A binder for the DUF721 domain-containing protein from Reichenbachiella has to cover a largely helical surface on which aliphatic and aromatic side chains lie among threonines, lysines and acidic residues. The chemical problem is to bury the nonpolar groups while leaving their polar neighbors either solvated or suitably paired. The starting point is a three-helix minibinder of 81 residues.

Target sequence: MAKRKPHAASIRNQNTATVKDVIDAMLKSYNLSKKFDQTTLLATWNKIMGKAIANRTSKLEVRNNILIVTLNSAPLKHELNQSRYKVLELLEKEFGKPVVKDVLFV

Starting binder sequence: SMKELLNRFLMAYFELKKTDDNKEQLRLAKIIADTAEEMKAEYDKNGLAGLNPQEAEIAAMIVALHKDLREIYEYYAKLAQ

Modelled complex:
């Protein structure tokens, strides 16, 4: 028998939660939280990194908890690999927690 | 397409997490609920076509929750009048 998720009204009634809190809790109640955050990262890459990097990004994927970014600019690829830890720090700041263990610019 | 709808949902969710403004949260909650309903309609028509397995898993969850997301939005919208 599949376990029933918390009803949205039940979550709201436990405290004075905001609409943000209720939506977030419901979406994270599944055992898919990491996959959800990584899929969100792929969807938001352009916004987080900005137009210049977005325009040069040809492919994004996560493999084995590593974000793999395909760039069509060798100078940008070199620069971003040199700043890899700053990129990871930015992603953690944007999500409030680590979402991937590493990033590679290929 | 389901891919475009999923991306719209995830972008709205990302923005929702970043704002503390109640009016903005309600605006984004409506986008989330509306998009989940569009995803349900797209799912009924074309399933999860065009998605990789991880995307498909997430989209299926959102589709399953579309009524709950509508209920959450409606509750808070009524409180805000």
């Amino acid at each position: 028998m599949a376990k029933r998720k918390p009803h949205a009204a039940s979550i709201r009634n436990q405290n004075t939660a905001t609409v943000k809190d209720v939506i977030d809790a419901m979406l994270k109640s599944y055992n898919l939280s990491k996959k959800f955050d990584q899929t969100t990262l792929l969807a938001t890459w352009n916004k987080i990194m900005g137009k210049a990097i977005a325009n040069r990004t040809s492919k994004l994927e996560v493999r084995n908890n590593i974000l793999i970014v395909t760039l069509n600019s060798a100078p940008l690829k070199h620069e971003l690999n040199q700043s890899r830890y700053k990129v990871l720090e930015l992603l953690e700041k944007e999500f409030g927690k680590p979402v991937v263990k590493d990033v590679l610019f290929v | 397409s389901m891919k475009e709808l999923l991306n719209r949902f995830l972008m709205a969710y990302f923005e929702l997490k970043k704002t503390d403004d109640n009016k903005e949260q309600l605006r984004l909650a409506k986008i989330i609920a509306d998009t989940a309903e569009e995803m349900k309609a797209e799912y009924d028509k074309n399933g999860l076509a065009g998605l990789n397995p991880q995307e498909a898993e997430i989209a299926a969850m959102i589709v399953a929750l579309h009524k709950d997301l509508r209920e959450i939005y409606e509750y808070y919208a009524k409180l805000a009048q």

All structures and binding outcomes described here are computed, and none comes from an experiment. Each trial applies one or two substitutions to the working design, meaning the best binder up to that point.

## Trial 1: positions 10 and 14

Changing L to W at position 10 and F to I at position 14, both in helix 1, is predicted to be neutral. Binder L10 lies against target F36, T39, T40 and A43, of which tryptophan keeps only F36. Binder F14 sits among target T40, T44, K47, I48, E94 and F95, whereas isoleucine finds no stable partner. The contacts do not explain why these losses are tolerated, and the working design is unchanged.

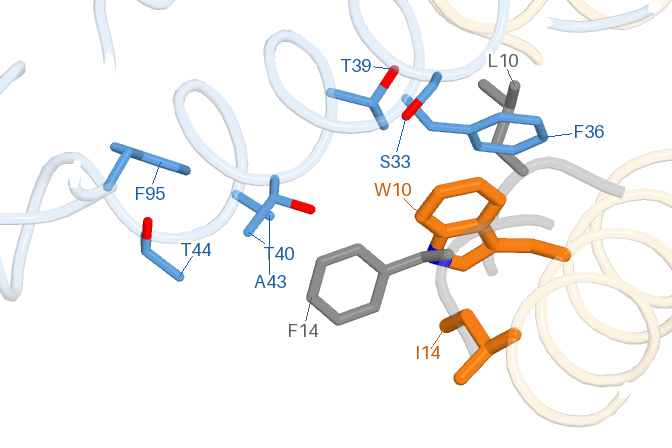
L to W at position 10 and F to I at position 14, with old side chains in gray, new ones in orange and target residues, including F36, T40 and F95, in blue. In every panel, a dashed line is a polar contact in that particular model; only those that persist from model to model count as bonds in the text.

## Trial 2: positions 14 and 76

The calculation disfavors F to I at position 14 combined with Y to I at position 76. Binder I14 reaches only target T40 and F95. In helix 3, I76 keeps target V19 but gives up R12, T18, V22 and a hydrogen bond to the A17 backbone. Shrinking both aromatic residues may remove too much packing at once, and the pair is discarded.

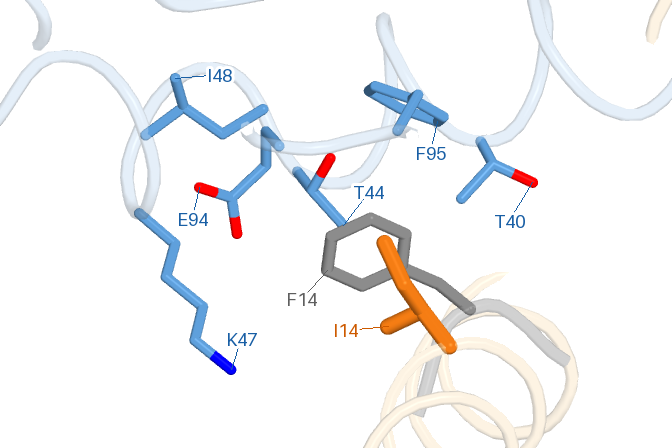
F to I at position 14, beside target T40, T44, I48 and F95.

## Trial 3: positions 72 and 76

With I to F at position 72 and Y to I at position 76, the modelled interaction stays about as strong, and neither is adopted. The binder shifts on the target: residue 72 moves from target A8, V22, I23 and M26 to A17, T18 and V19, while I76 makes no lasting contact. Phenylalanine may compensate by occupying part of the surface that tyrosine vacates.

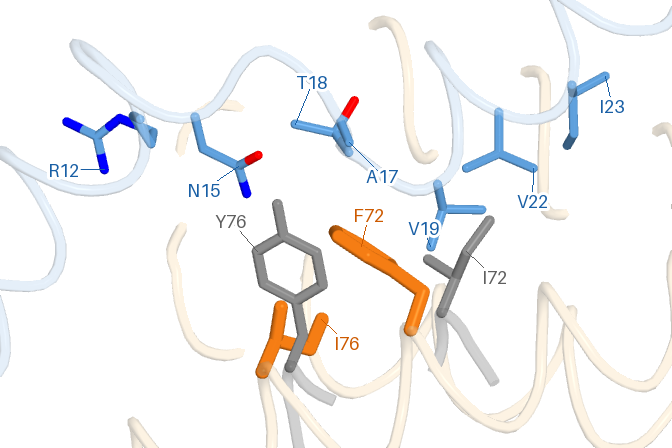
I to F at position 72 and Y to I at position 76, near target A17, T18, V19 and V22.

## Trial 4: position 75

The predicted effect of Y to N at position 75 is neutral, so tyrosine stays. Its ring, late in helix 3, rests against target R12, whereas asparagine has no consistent partner. That contact therefore appears to contribute little.

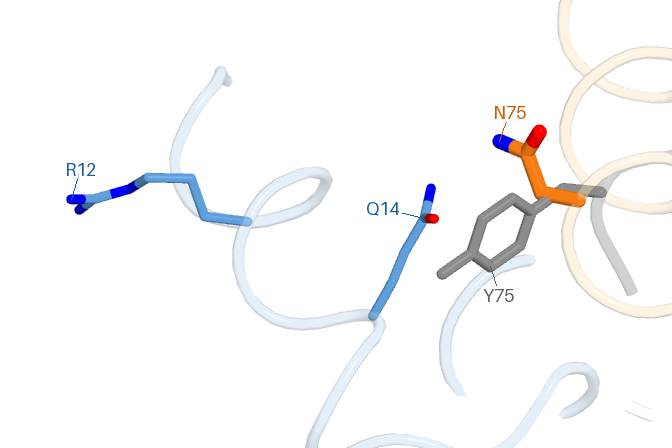
Y to N at position 75, with target R12 and Q14.

## Trial 5: position 17

Changing K to S at position 17 is predicted to be beneficial. The helix 1 lysine holds a positive charge close to target K28, while the small, uncharged serine only grazes target K20. Since serine adds almost no contact, relief of electrostatic repulsion is the likely cause. S17 enters the working design.

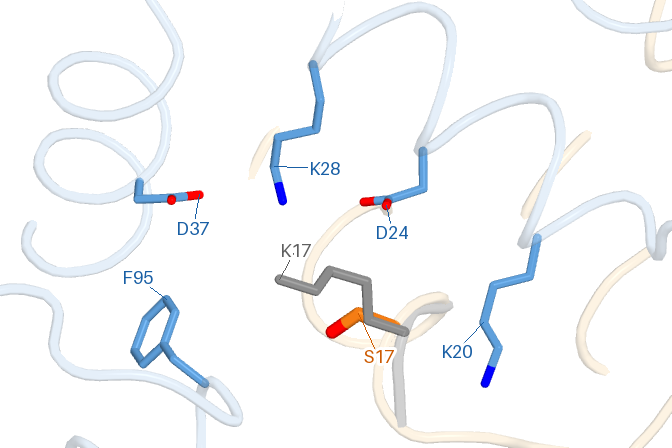
K to S at position 17, near target K20, D24 and K28.

## Trial 6: positions 14 and 69

Together, F to M at position 14 and L to F at position 69 are predicted to be neutral and are not retained. Methionine, flexible and nonpolar, preserves contact with target T40, T44, E94 and F95, though not K47 or I48, and may be an adequate stand-in for the ring. In helix 3, F69 meets target I23 and M26 just as leucine does.

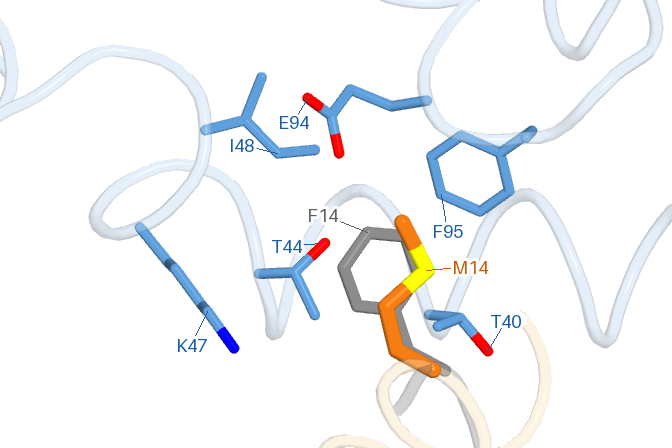
F to M at position 14, among target T40, T44, E94 and F95.

## Trial 7: positions 14 and 65

On changing F to A at position 14 and L to R at position 65, the modelled interaction gets weaker. Alanine only brushes target T40 and T44. Arginine, in helix 3, maintains the leucine's contacts with target M26 and Y30 and adds a hydrogen bond to the M26 backbone. The lost ring is the more evident cost, although the effects are not separated, and both substitutions are dropped.

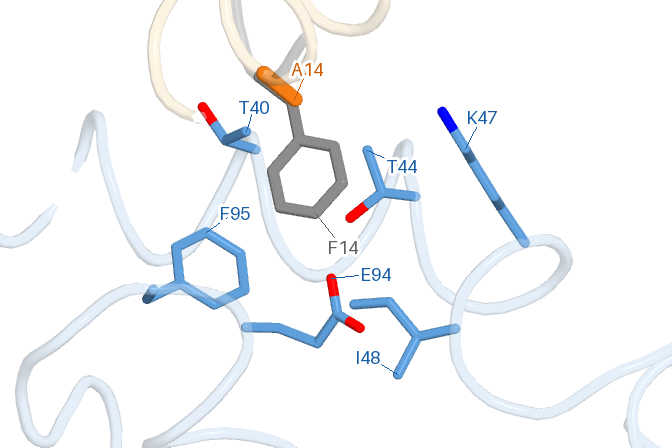
F to A at position 14, facing target T40, T44, I48 and F95.

## Trial 8: positions 7 and 15

The calculation is indifferent to N to V at position 7 paired with E to D at position 15, so helix 1 remains as it is. Binder N7 scarcely reaches target A43, and valine makes no persistent contact. The shorter aspartate loses packing against target K47 but keeps the salt bridge, which may be the more useful feature.

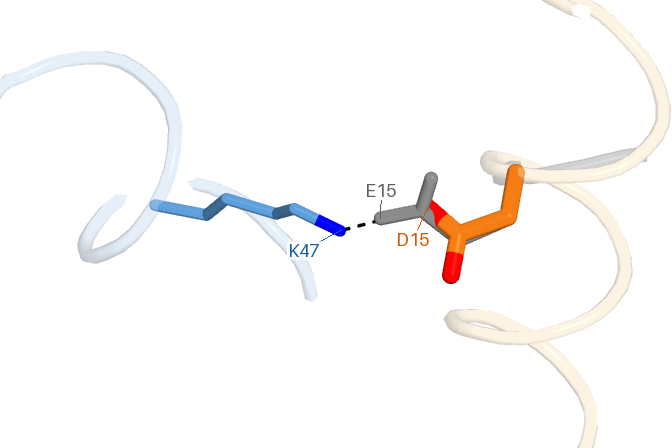
E to D at position 15, opposite target K47.

## Trial 9: position 67

Changing K to A at position 67 is predicted to be neutral and is not carried forward. Neither side chain engages the target steadily from this helix 3 site, which probably accounts for the result.

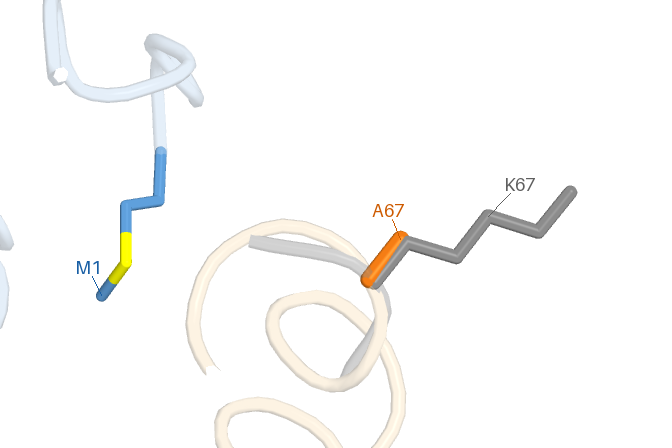
K to A at position 67, shown with target M1.

## Trial 10: position 13

For Y to L at position 13, the predicted effect is negligible, and tyrosine remains. Leucine preserves the packing of helix 1 against target L27 and F36 but cannot form the hydrogen bond to target D24. Nonpolar contact thus seems to matter more here than the hydroxyl group.

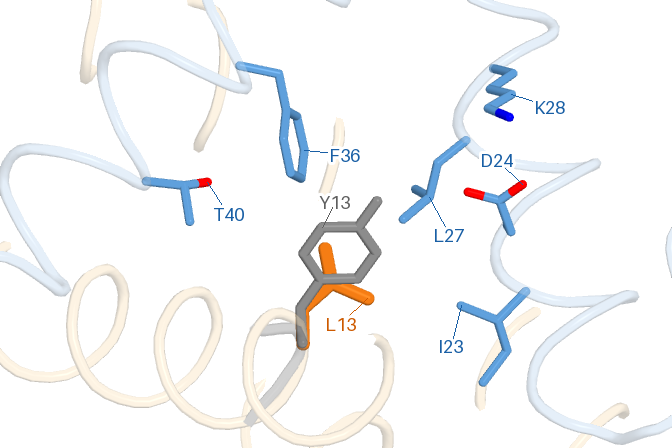
Y to L at position 13, near target D24, L27 and F36.

## Trial 11: positions 32 and 76

The combination of I to M at position 32 and Y to H at position 76 is favored by the calculation. In helix 2, I32 has no regular partner, whereas the longer methionine reaches target I23. Histidine reproduces the tyrosine's contacts with target T18, V19 and V22 and its hydrogen bond to the A17 backbone. Added nonpolar contact is a plausible explanation, but the gain belongs to the pair, and both join the working design.

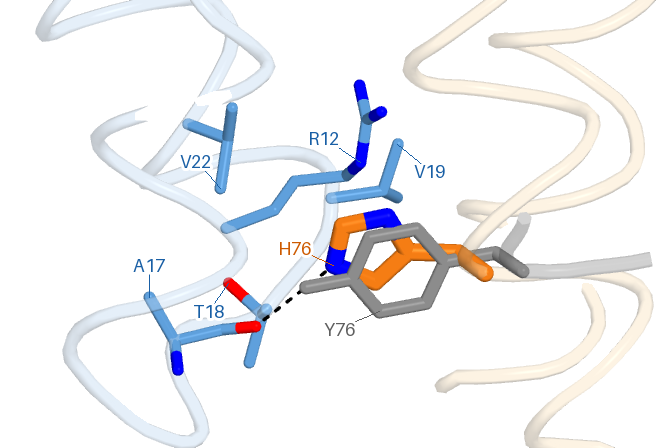
Y to H at position 76, beside target A17, T18, V19 and V22.

## Trial 12: positions 58 and 69

With I to T at position 58 and L to F at position 69, both in helix 3, the modelled interaction gets much stronger. Threonine gives up target K35, stays against F36 and T39, and adds a hydrogen bond to T39. Binder F69 contacts target M26 but not the leucine's other partner, I23, and binder D68 also comes against M26.

Threonine offers both a methyl and a hydroxyl group, which may suit this partly polar patch. F69 brings no net gain alongside M14 in trial 6, but that does not exclude a contribution here. Both substitutions are carried forward.

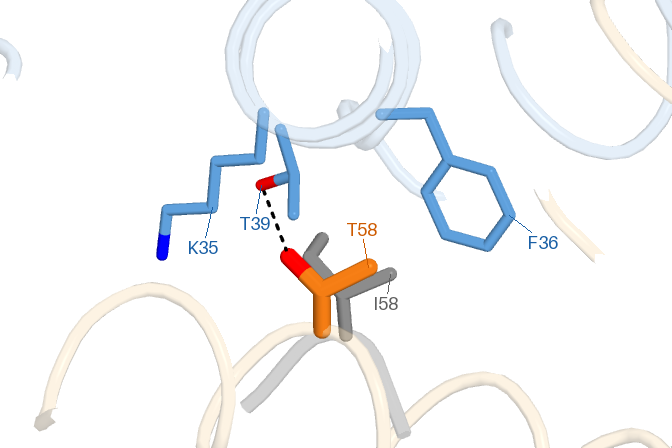
I to T at position 58, with target K35, F36 and T39.

## Trial 13: positions 14 and 71

The predicted effect of F to K at position 14 with E to R at position 71 is negative, and neither is kept. Lysine forms a salt bridge with target E94 and touches T40 and F95, but loses T44, K47 and I48. Binder residue 71, in helix 3, stays off the interface in either form, suggesting that the new ion pair does not repay the lost aromatic packing.

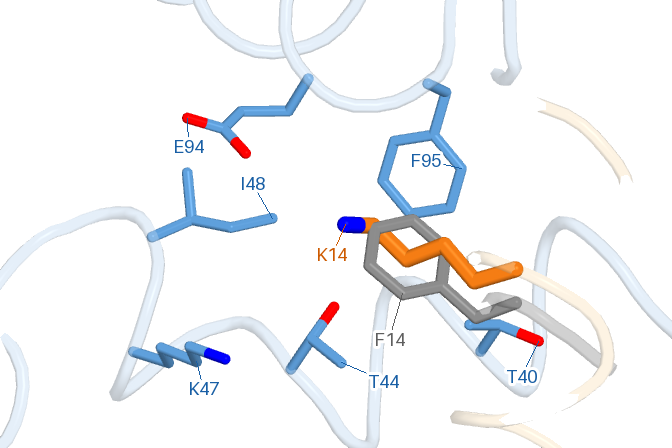
F to K at position 14, near target T40, E94 and F95.

## Trial 14: positions 16 and 57

Changing L to F at position 16 and E to I at position 57 is predicted to be deleterious. The helix 1 phenylalanine extends contact from target K20 to V19 and I23, but binder T19, D20 and Q25 lose their polar links to K20. In helix 3, isoleucine still touches target K35 without the glutamate's salt bridge. These polar losses may outweigh the extra packing, and the working design stands.

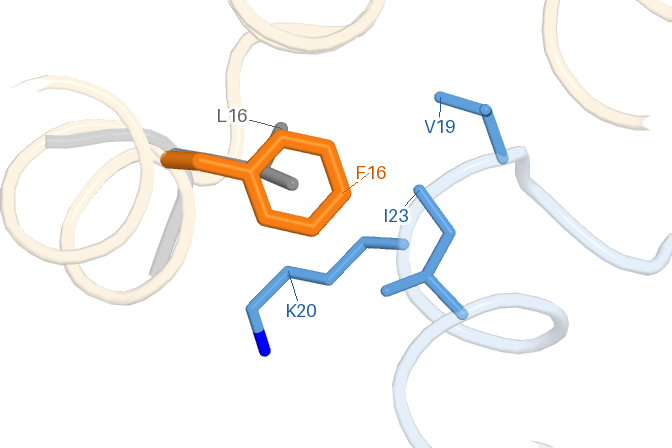
L to F at position 16, beside target V19, K20 and I23.

## Trial 15: positions 11 and 14

Pairing M to Q at position 11 with F to K at position 14 is disfavored by the calculation. Binder M11 lies along target T44 and K47, whereas glutamine only skims T40 and T44. Lysine again pairs with target E94 but otherwise meets only F95. Making this face of helix 1 more polar probably loosens its fit, and the pair is set aside.

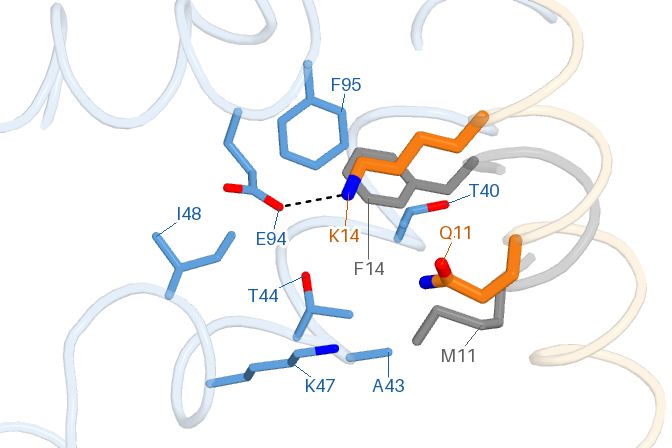
M to Q at position 11 and F to K at position 14, with target T40, T44, K47, E94 and F95.

## Trial 16: positions 32 and 58

When M to I at position 32 and T to I at position 58 restore the starting residues, the modelled interaction gets weaker. Binder I32 does reach target I23 in this model, while I58 regains target K35 but loses the hydrogen bond to T39. Polar links to target K20 also disappear. The result fits a role for the threonine hydroxyl without isolating it, and M32 and T58 remain.

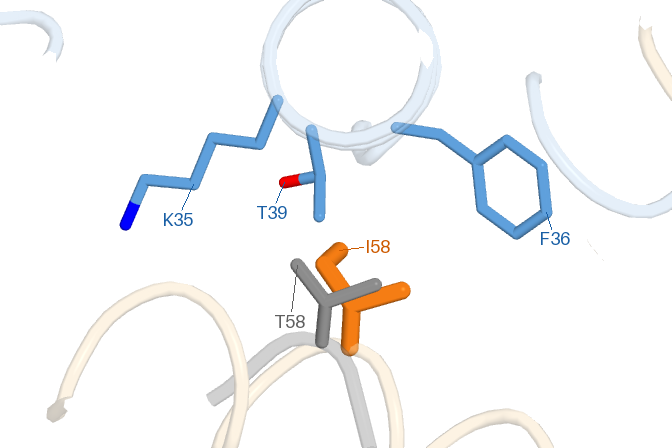
T to I at position 58, with target K35, F36 and T39.

## The final design and the preferences of the site

The best design overall comes from trial 12 and is predicted to bind far better than the start, with a confidently modelled interface. It carries K to S at position 17, I to M at position 32, I to T at position 58, L to F at position 69 and Y to H at position 76.

Final binder sequence: SMKELLNRFLMAYFELSKTDDNKEQLRLAKIMADTAEEMKAEYDKNGLAGLNPQEAETAAMIVALHKDFREIYEYHAKLAQ

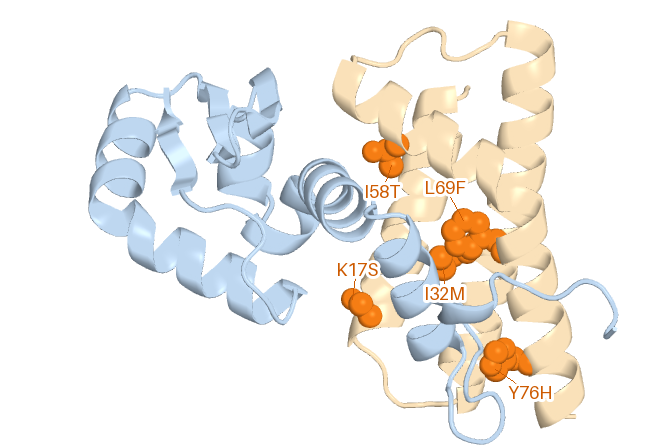
The final complex, with the target in pale blue, the binder in pale orange and side chains that differ from the start as orange spheres.

The predictions favor a largely nonpolar face on binder helix 1, where positions 10, 11, 13 and 14 cover target L27, F36, T40, T44 and F95. Position 14 is well served by phenylalanine, with methionine tolerated and isoleucine giving mixed results, although it is never varied alone. The favored design also places methionine at 32 against target I23, threonine at 58 bonded to target T39, nonpolar residues at 69 and 72 over target M26, and a hydrogen-bonding aromatic residue at 76 near target V19 and V22.

Around this core, the predictions favor complementary charges, with binder E15, K18, D20 and E57 facing target K47, E94, K20 and K35, respectively. They argue against a positive charge at position 17 near target K28, and against combinations that put a very small or charged residue at position 14 or sacrifice the polar links to target K20 and K35 for extra hydrophobic bulk.